Changes to a minibinder against a PTS EIIA type-2 domain-containing protein

The target was a PTS EIIA type-2 domain-containing protein from Lactobacillaceae.

Target sequence: MHSFALSFNYHQLKEFMQMAIINENLIRLDADLATQEAVFQELSKMAYLNNRVTNQQVIVTGLKMREAETTTGFGNGIAIPHTKNKAVKKPTVIVLRNKQLINWHSLDGKPVNTIISLLVPVDRGDTHLRMLAKLSRQMMHHEFTDTLKFDDQQQILTTISAVLQEGQK

Starting binder sequence: DDDDLAQRAKFIVVSDKVIDKLHDIRDEIAELDPDDEDDKKELKKKKKELREARKEFIKVKKEAPPGIRKEADKILDRIDALLS

Computed backbone of the complex, before any changes:
Amino acid sequence: MHSFALSFNYHQLKEFMQMAIINENLIRLDADLATQEAVFQELSKMAYLNNRVTNQQVIVTGLKMREAETTTGFGNGIAIPHTKNKAVKKPTVIVLRNKQLINWHSLDGKPVNTIISLLVPVDRGDTHLRMLAKLSRQMMHHEFTDTLKFDDQQQILTTISAVLQEGQK
Amino acid sequence: DDDDLAQRAKFIVVSDKVIDKLHDIRDEIAELDPDDEDDKKELKKKKKELREARKEFIKVKKEAPPGIRKEADKILDRIDALLS
Repeated sequence: MHSFALSFNYHQLKEFMQMAIINENLIRLDADLATQEAVFQELSKMAYLNNRVTNQQVIVTGLKMREAETTTGFGNGIAIPHTKNKAVKKPTVIVLRNKQLINWHSLDGKPVNTIISLLVPVDRGDTHLRMLAKLSRQMMHHEFTDTLKFDDQQQILTTISAVLQEGQK
Repeated sequence: DDDDLAQRAKFIVVSDKVIDKLHDIRDEIAELDPDDEDDKKELKKKKKELREARKEFIKVKKEAPPGIRKEADKILDRIDALLS
């Protein structure tokens, strides 16, 4: 056990994890879900259990409604399901890696097994567009997509935190 | 291939920008009283905004790779539903 973790009491660690856009509890690399609906349910559950949203079903509905507008399947095995939603307390990124391929009607016609999801509160101006642009731009780069597909939790956390900090100064 | 990836990234962001605009117009129209003369003028103005958005998004569709154009039609269908 790392000494850094032992120096934090449970309350302080919980508060630290809740402040970040992404944390260790918002990364799941061992999922084995069969459908897009099951992915939406899991994303919503992860957000709820980590105090990011106020209502699981409202988030599932928001993800489904956004997906119905146009596909969020970027291609190359990756989807970016997202919603700007009143049930979201804080901007949140969730990474989910799935063992099986799921039909997402992606822009390249291929199924997906790697999910990076973006949940954003309403009334934050163009925050969701800025965050979506940053993530979508990274989808063009092999280093980033390989990190999502193959790297461990710590590397994913470091990489996504760096991407989302860009241009915040 | 790199051009295609860039067009996918652009399409996702532009789609969300247009979707936001459509939702705002929809909500604004829903607040209008169809029997009020000032609100009748505002309704005409909002439908003009929808027609301009439609025109601009048709340009986005024409620039998109063929495999993405089907997805662009979903947004155009939303605009047409609001105009009807």

All structures and outcomes below were computed, and none was tested experimentally.

The first mutant, D20G with I68Y, underperformed the starting design in silico. In the binder's first helix, D20 had formed a salt bridge with target K84 and a hydrogen bond with target H128. Glycine kept neither, although binder D16 took up a bond to H128. In the third helix, Y68 lay against target L107 as isoleucine had. Lost contacts, glycine's low helix propensity or tyrosine's bulk could each have contributed.

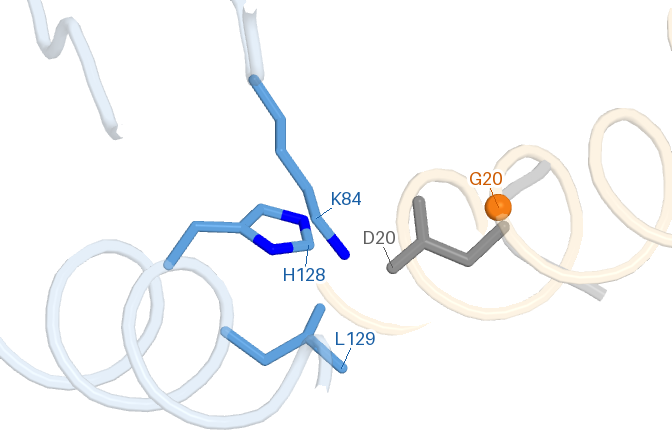
D20G near target K84, H128 and L129, with the old side chain in gray, the new in orange and target residues in blue. Dashes in these pictures mark polar contacts in a single prediction; the discussion ignores those that don't recur across predictions.

K17I with I19Y left predicted affinity about the same. I17 preserved the contact with target L129. Y19 gave up isoleucine's contact with target R66 but stayed against target E69 and hydrogen-bonded to its backbone. Binder S15 gained a bond to target T70, while binder R78 lost its salt bridge to E69. Gains and losses may have balanced, and the starting design remained the current lead.

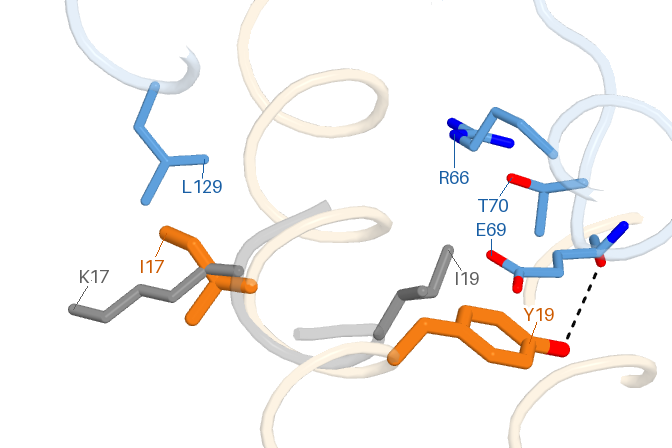
I19Y and K17I with target R66, E69, T70 and L129.

Predicted affinity was far lower for F11R, K17L and D20N together, and the binder adopted a different pose. F11 had rested on target T70 and L107, whereas arginine found no stable partner. L17 moved from target L129 to H82, K84, L118 and L132, and N20 met K84 through a backbone hydrogen bond instead of a salt bridge. Replacing a hydrophobic anchor with a charge may have prompted the shift.

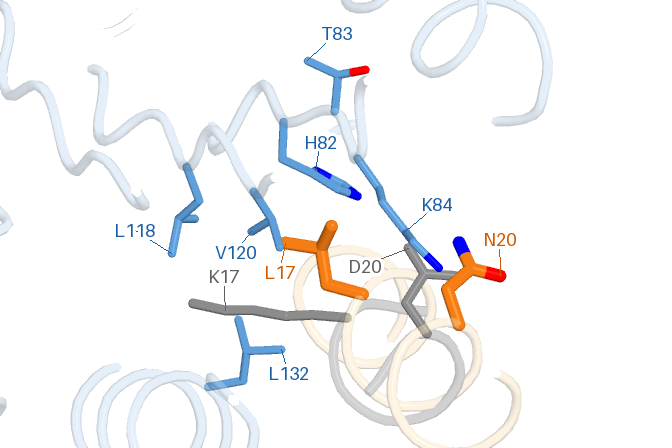
K17L and D20N near target H82, K84, L118 and L132, with the old binder superposed on the new pose.

The mutant carrying L5M, R8F and E71L underperformed in silico. M5 retained leucine's contacts with target F74 and M140 and added M139. F8 still lay against target F74, L107 and D108, but could not reproduce arginine's salt bridge to D108 or its hydrogen bond to the F74 backbone. L71 touched target T70 and lost glutamate's bond to the target T71 backbone. The added nonpolar contact apparently did not compensate for the missing polar ones.

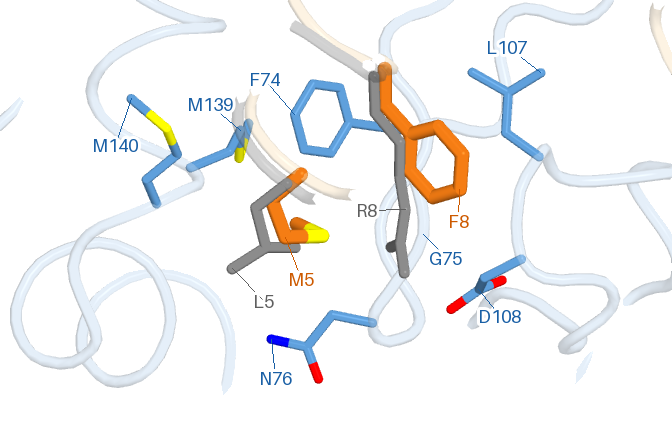
R8F and L5M with target F74, L107, D108, M139 and M140.

E71Q with I75Q, both in the third helix, also lowered predicted affinity. Q71 kept the hydrogen bond to the target T71 backbone and added contact with target T70, while Q75 touched T70 as isoleucine had. These contacts did not explain the decline.

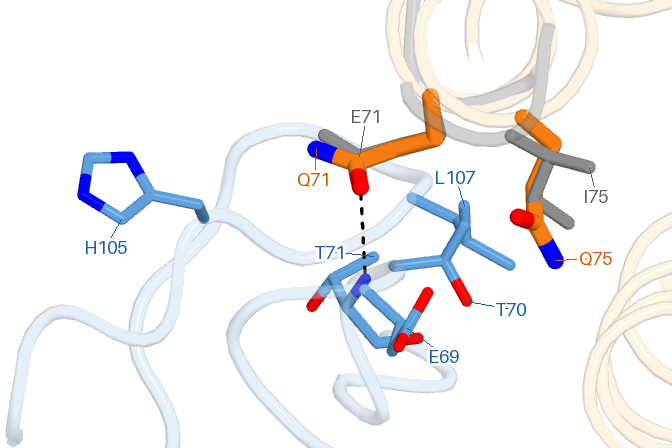
E71Q and I75Q with target E69, T70 and T71.

Combining D16Y, I68W and R78V gave a mutant that underperformed the current lead in silico. D16 had made a salt bridge with target R66 and a hydrogen bond with target H82. Tyrosine spread across R66, H82, H128, L129 and L132 but formed neither bond. V78 lost the salt bridge to target E69, while W68 added a hydrogen bond to the target L107 backbone. Charge pairing seemed to matter more here than broad aromatic contact.

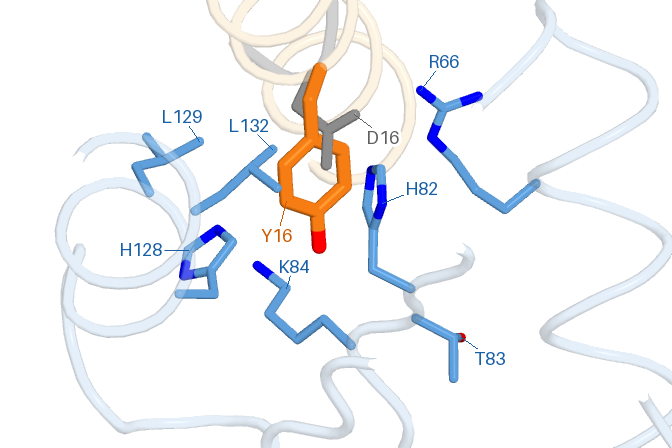
D16Y with target R66, H82, H128, L129 and L132.

V13F, S15A and I68L together lowered predicted affinity sharply. V13 had sat against target L132 and A133, whereas the larger F13 contacted L129 and A133. Position 15 only grazed the target with either side chain, and L68 kept the contact with target L107. The ring may have fitted poorly against the target helix, but such modest contact differences did not account for the size of the loss.

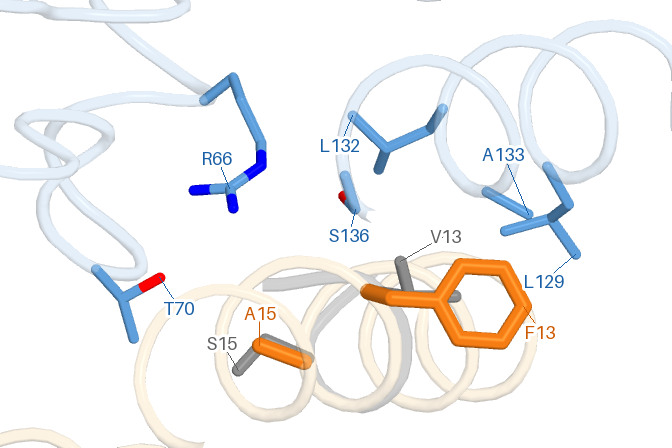
V13F and S15A with target T70, L129, L132 and A133.

The L5Y, S15P and E71F mutant underperformed by a wide margin in silico. Y5 kept the contacts with target F74 and M140, P15 settled against target T70, and F71 exchanged the bond to target T71 for contact with E69 and T70. Binder I12, D16 and I19 lost their contacts with target L107, L132 and R66, respectively. Proline cannot donate a backbone hydrogen bond and may have distorted the first helix.

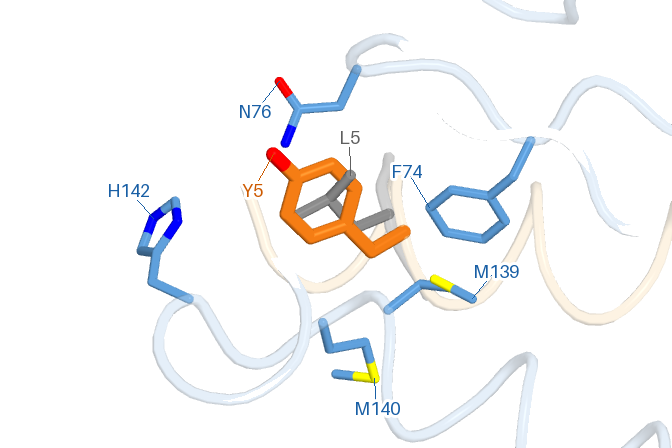
L5Y with target F74, M139 and M140.

With L5F, R8V and D16P, predicted affinity was again far lower. No reliable binding arrangement emerged, so new contacts could not be assigned. The changes removed the side chains that had paired with target D108 and R66 and put a proline within the first helix, either of which could have undermined the interface.

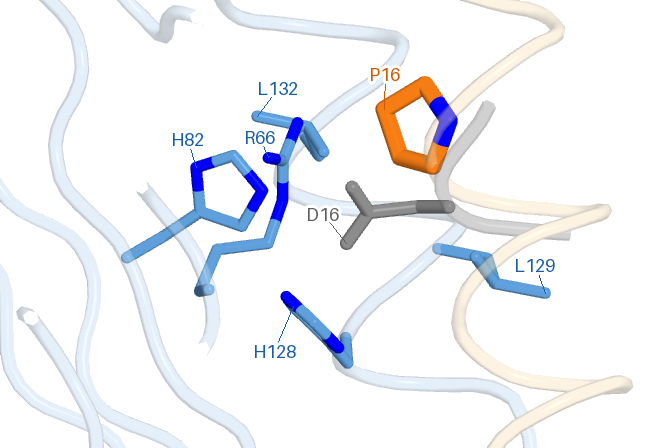
D16P with target R66, H82, H128, L129 and L132.

A6G with I19V performed on a par with the current lead in silico and was not retained. G6 kept little of alanine's contact with target M140, and V19 reached target E69 but no longer R66. Binder D16 drew closer to R66, and binder D2 gained a hydrogen bond to target H142, perhaps offsetting these small losses.

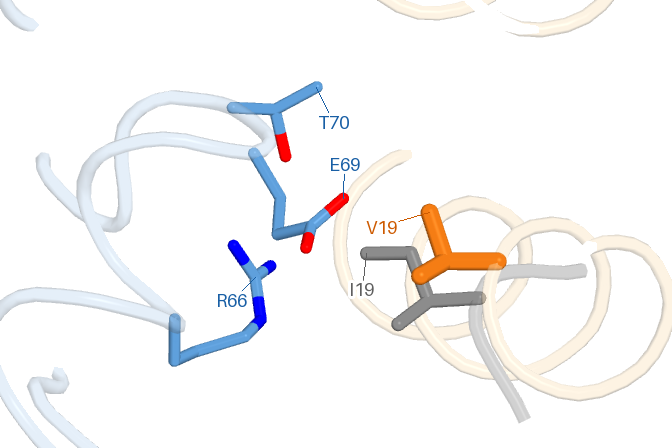
I19V with target R66, E69 and T70.

The mutant with D20T, L22K and I25V outperformed the starting design in silico and became the current lead. T20 gave up the salt bridge to target K84, but kept a hydrogen bond to target H128 and also nestled against it. L22 had made no lasting contact, whereas K22 formed a salt bridge with target E69. Position 25 stayed clear of the target, and binder E71 lost its contacts with target T71. The new charge pair plausibly helped, although no change was tested alone.

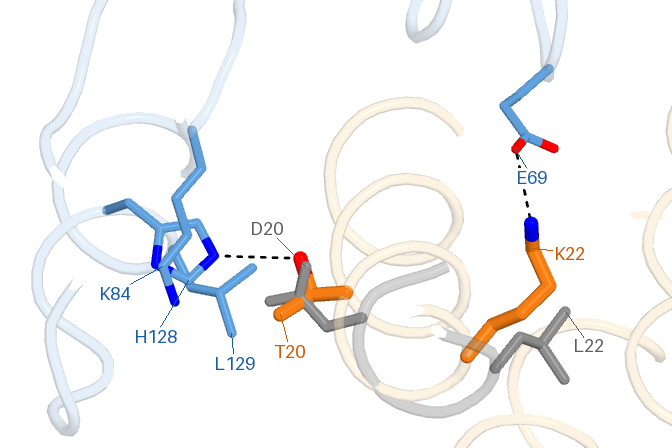
D20T and L22K with target E69, K84, H128 and L129.

Adding D16E and I75L raised predicted affinity further, and this mutant took over as the current lead. Glutamate, one methylene longer than aspartate, preserved the salt bridge to target R66 and the hydrogen bond to target H82 while also bonding to H128. It lay against both histidines as well as target L129 and L132. L75 only brushed target E69, which isoleucine had contacted, and binder S15 and F57 gained contact with target T70. Extra reach with the same charge was the likeliest explanation.

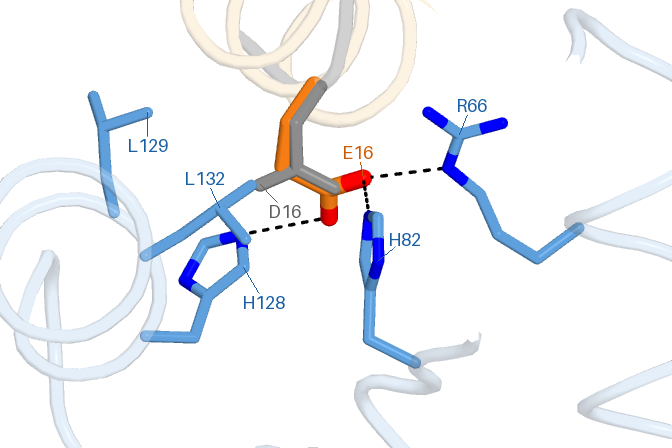
D16E with target R66, H82, H128, L129 and L132.

A6R, S15A and H23N made little difference to predicted affinity and were not carried forward. R6 touched target M140 as alanine had, A15 loosened the contact with target T70, and N23 lost an already marginal contact with target E69. The tolerance of S15A here suggested that V13F or I68L had driven the earlier large loss.

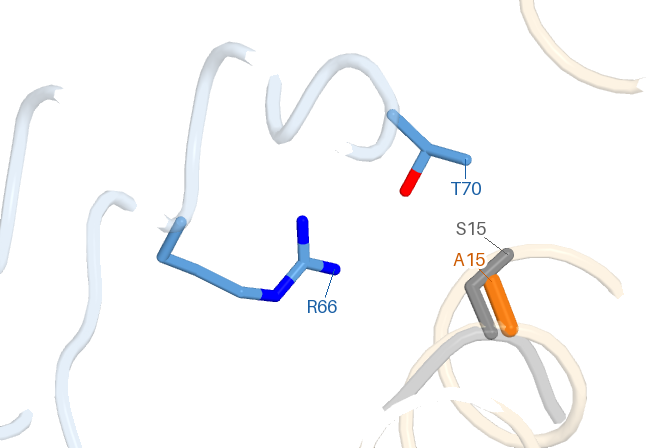
S15A with target R66 and T70.

L5V, R8Y and L75D together underperformed the current lead by a large margin in silico. V5 still touched target F74 and M140. Y8 kept arginine's neighbors but lost its salt bridge to target D108 and its hydrogen bond to target N76. D75 placed a negative charge close to target E69. One lost attraction and one new repulsion probably acted together.

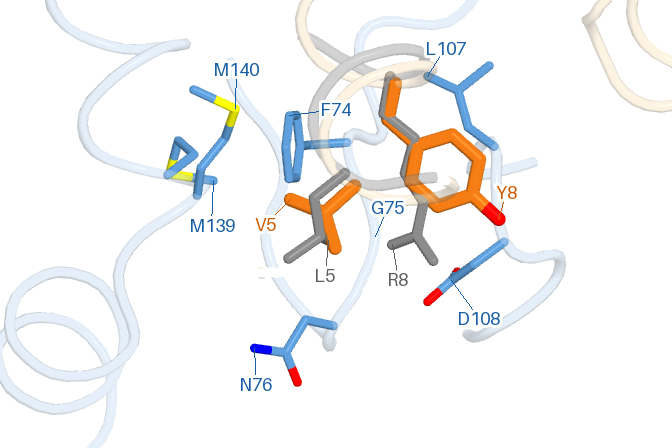
R8Y and L5V with target F74, N76, D108 and M140.

For I58V with A72T, predicted affinity was essentially unchanged, and the current lead stood. Position 58, in the second helix, had no consistent target contact before or after, and T72 only skimmed target T70. Small contact gains and losses elsewhere apparently cancelled.

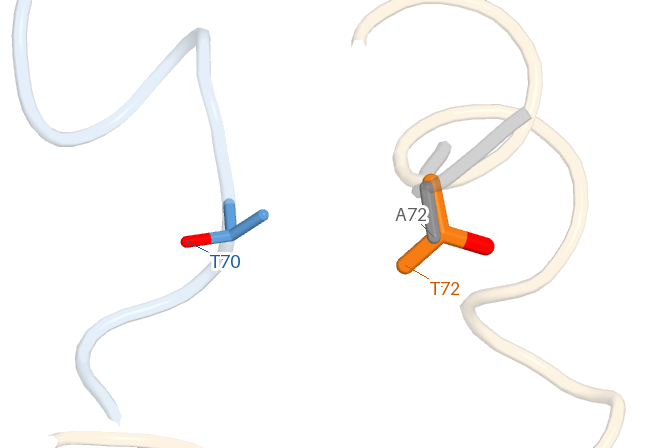
A72T with target T70.

The best design overall carried D16E, D20T, L22K, I25V and I75L. It outperformed the starting design in silico, and its interface was predicted with confidence.

Final binder sequence: DDDDLAQRAKFIVVSEKVITKKHDVRDEIAELDPDDEDDKKELKKKKKELREARKEFIKVKKEAPPGIRKEADKLLDRIDALLS

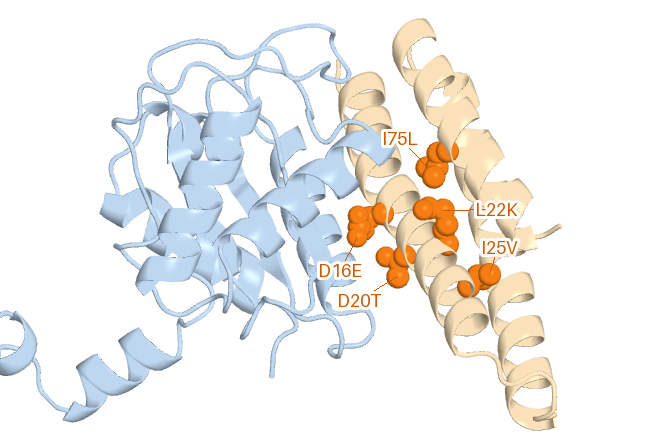
The final complex, with the target in pale blue, the binder in pale orange and side chains that differ from the start as orange spheres.

Overall, the predictions favored an intact first helix carrying most of the interface. Its nonpolar side chains covered the target surface, with binder L5 on F74 and M140, A9 on S136 and M140, F11 on T70 and L107, I12 on T72, L107 and L132, and V13 on A133. From the third helix, binder I68 also met target L107, and every mutant that replaced it fared worse. Around these contacts the predictions favored complementary polar groups: arginine at binder position 8 for target D108, glutamate at 16 for target R66, H82 and H128, threonine at 20 for target H128, and basic residues at 22 and 78 for target E69. Binder positions 6, 19, 23, 58 and 72 tolerated the replacements tried.

The predictions disfavored proline within the first helix, loss of charge at binder positions 8 or 16, arginine at 11, a bulky ring at 13 and an acid at 75 beside target E69. Because every mutant combined changes, these preferences for individual positions remained inferences.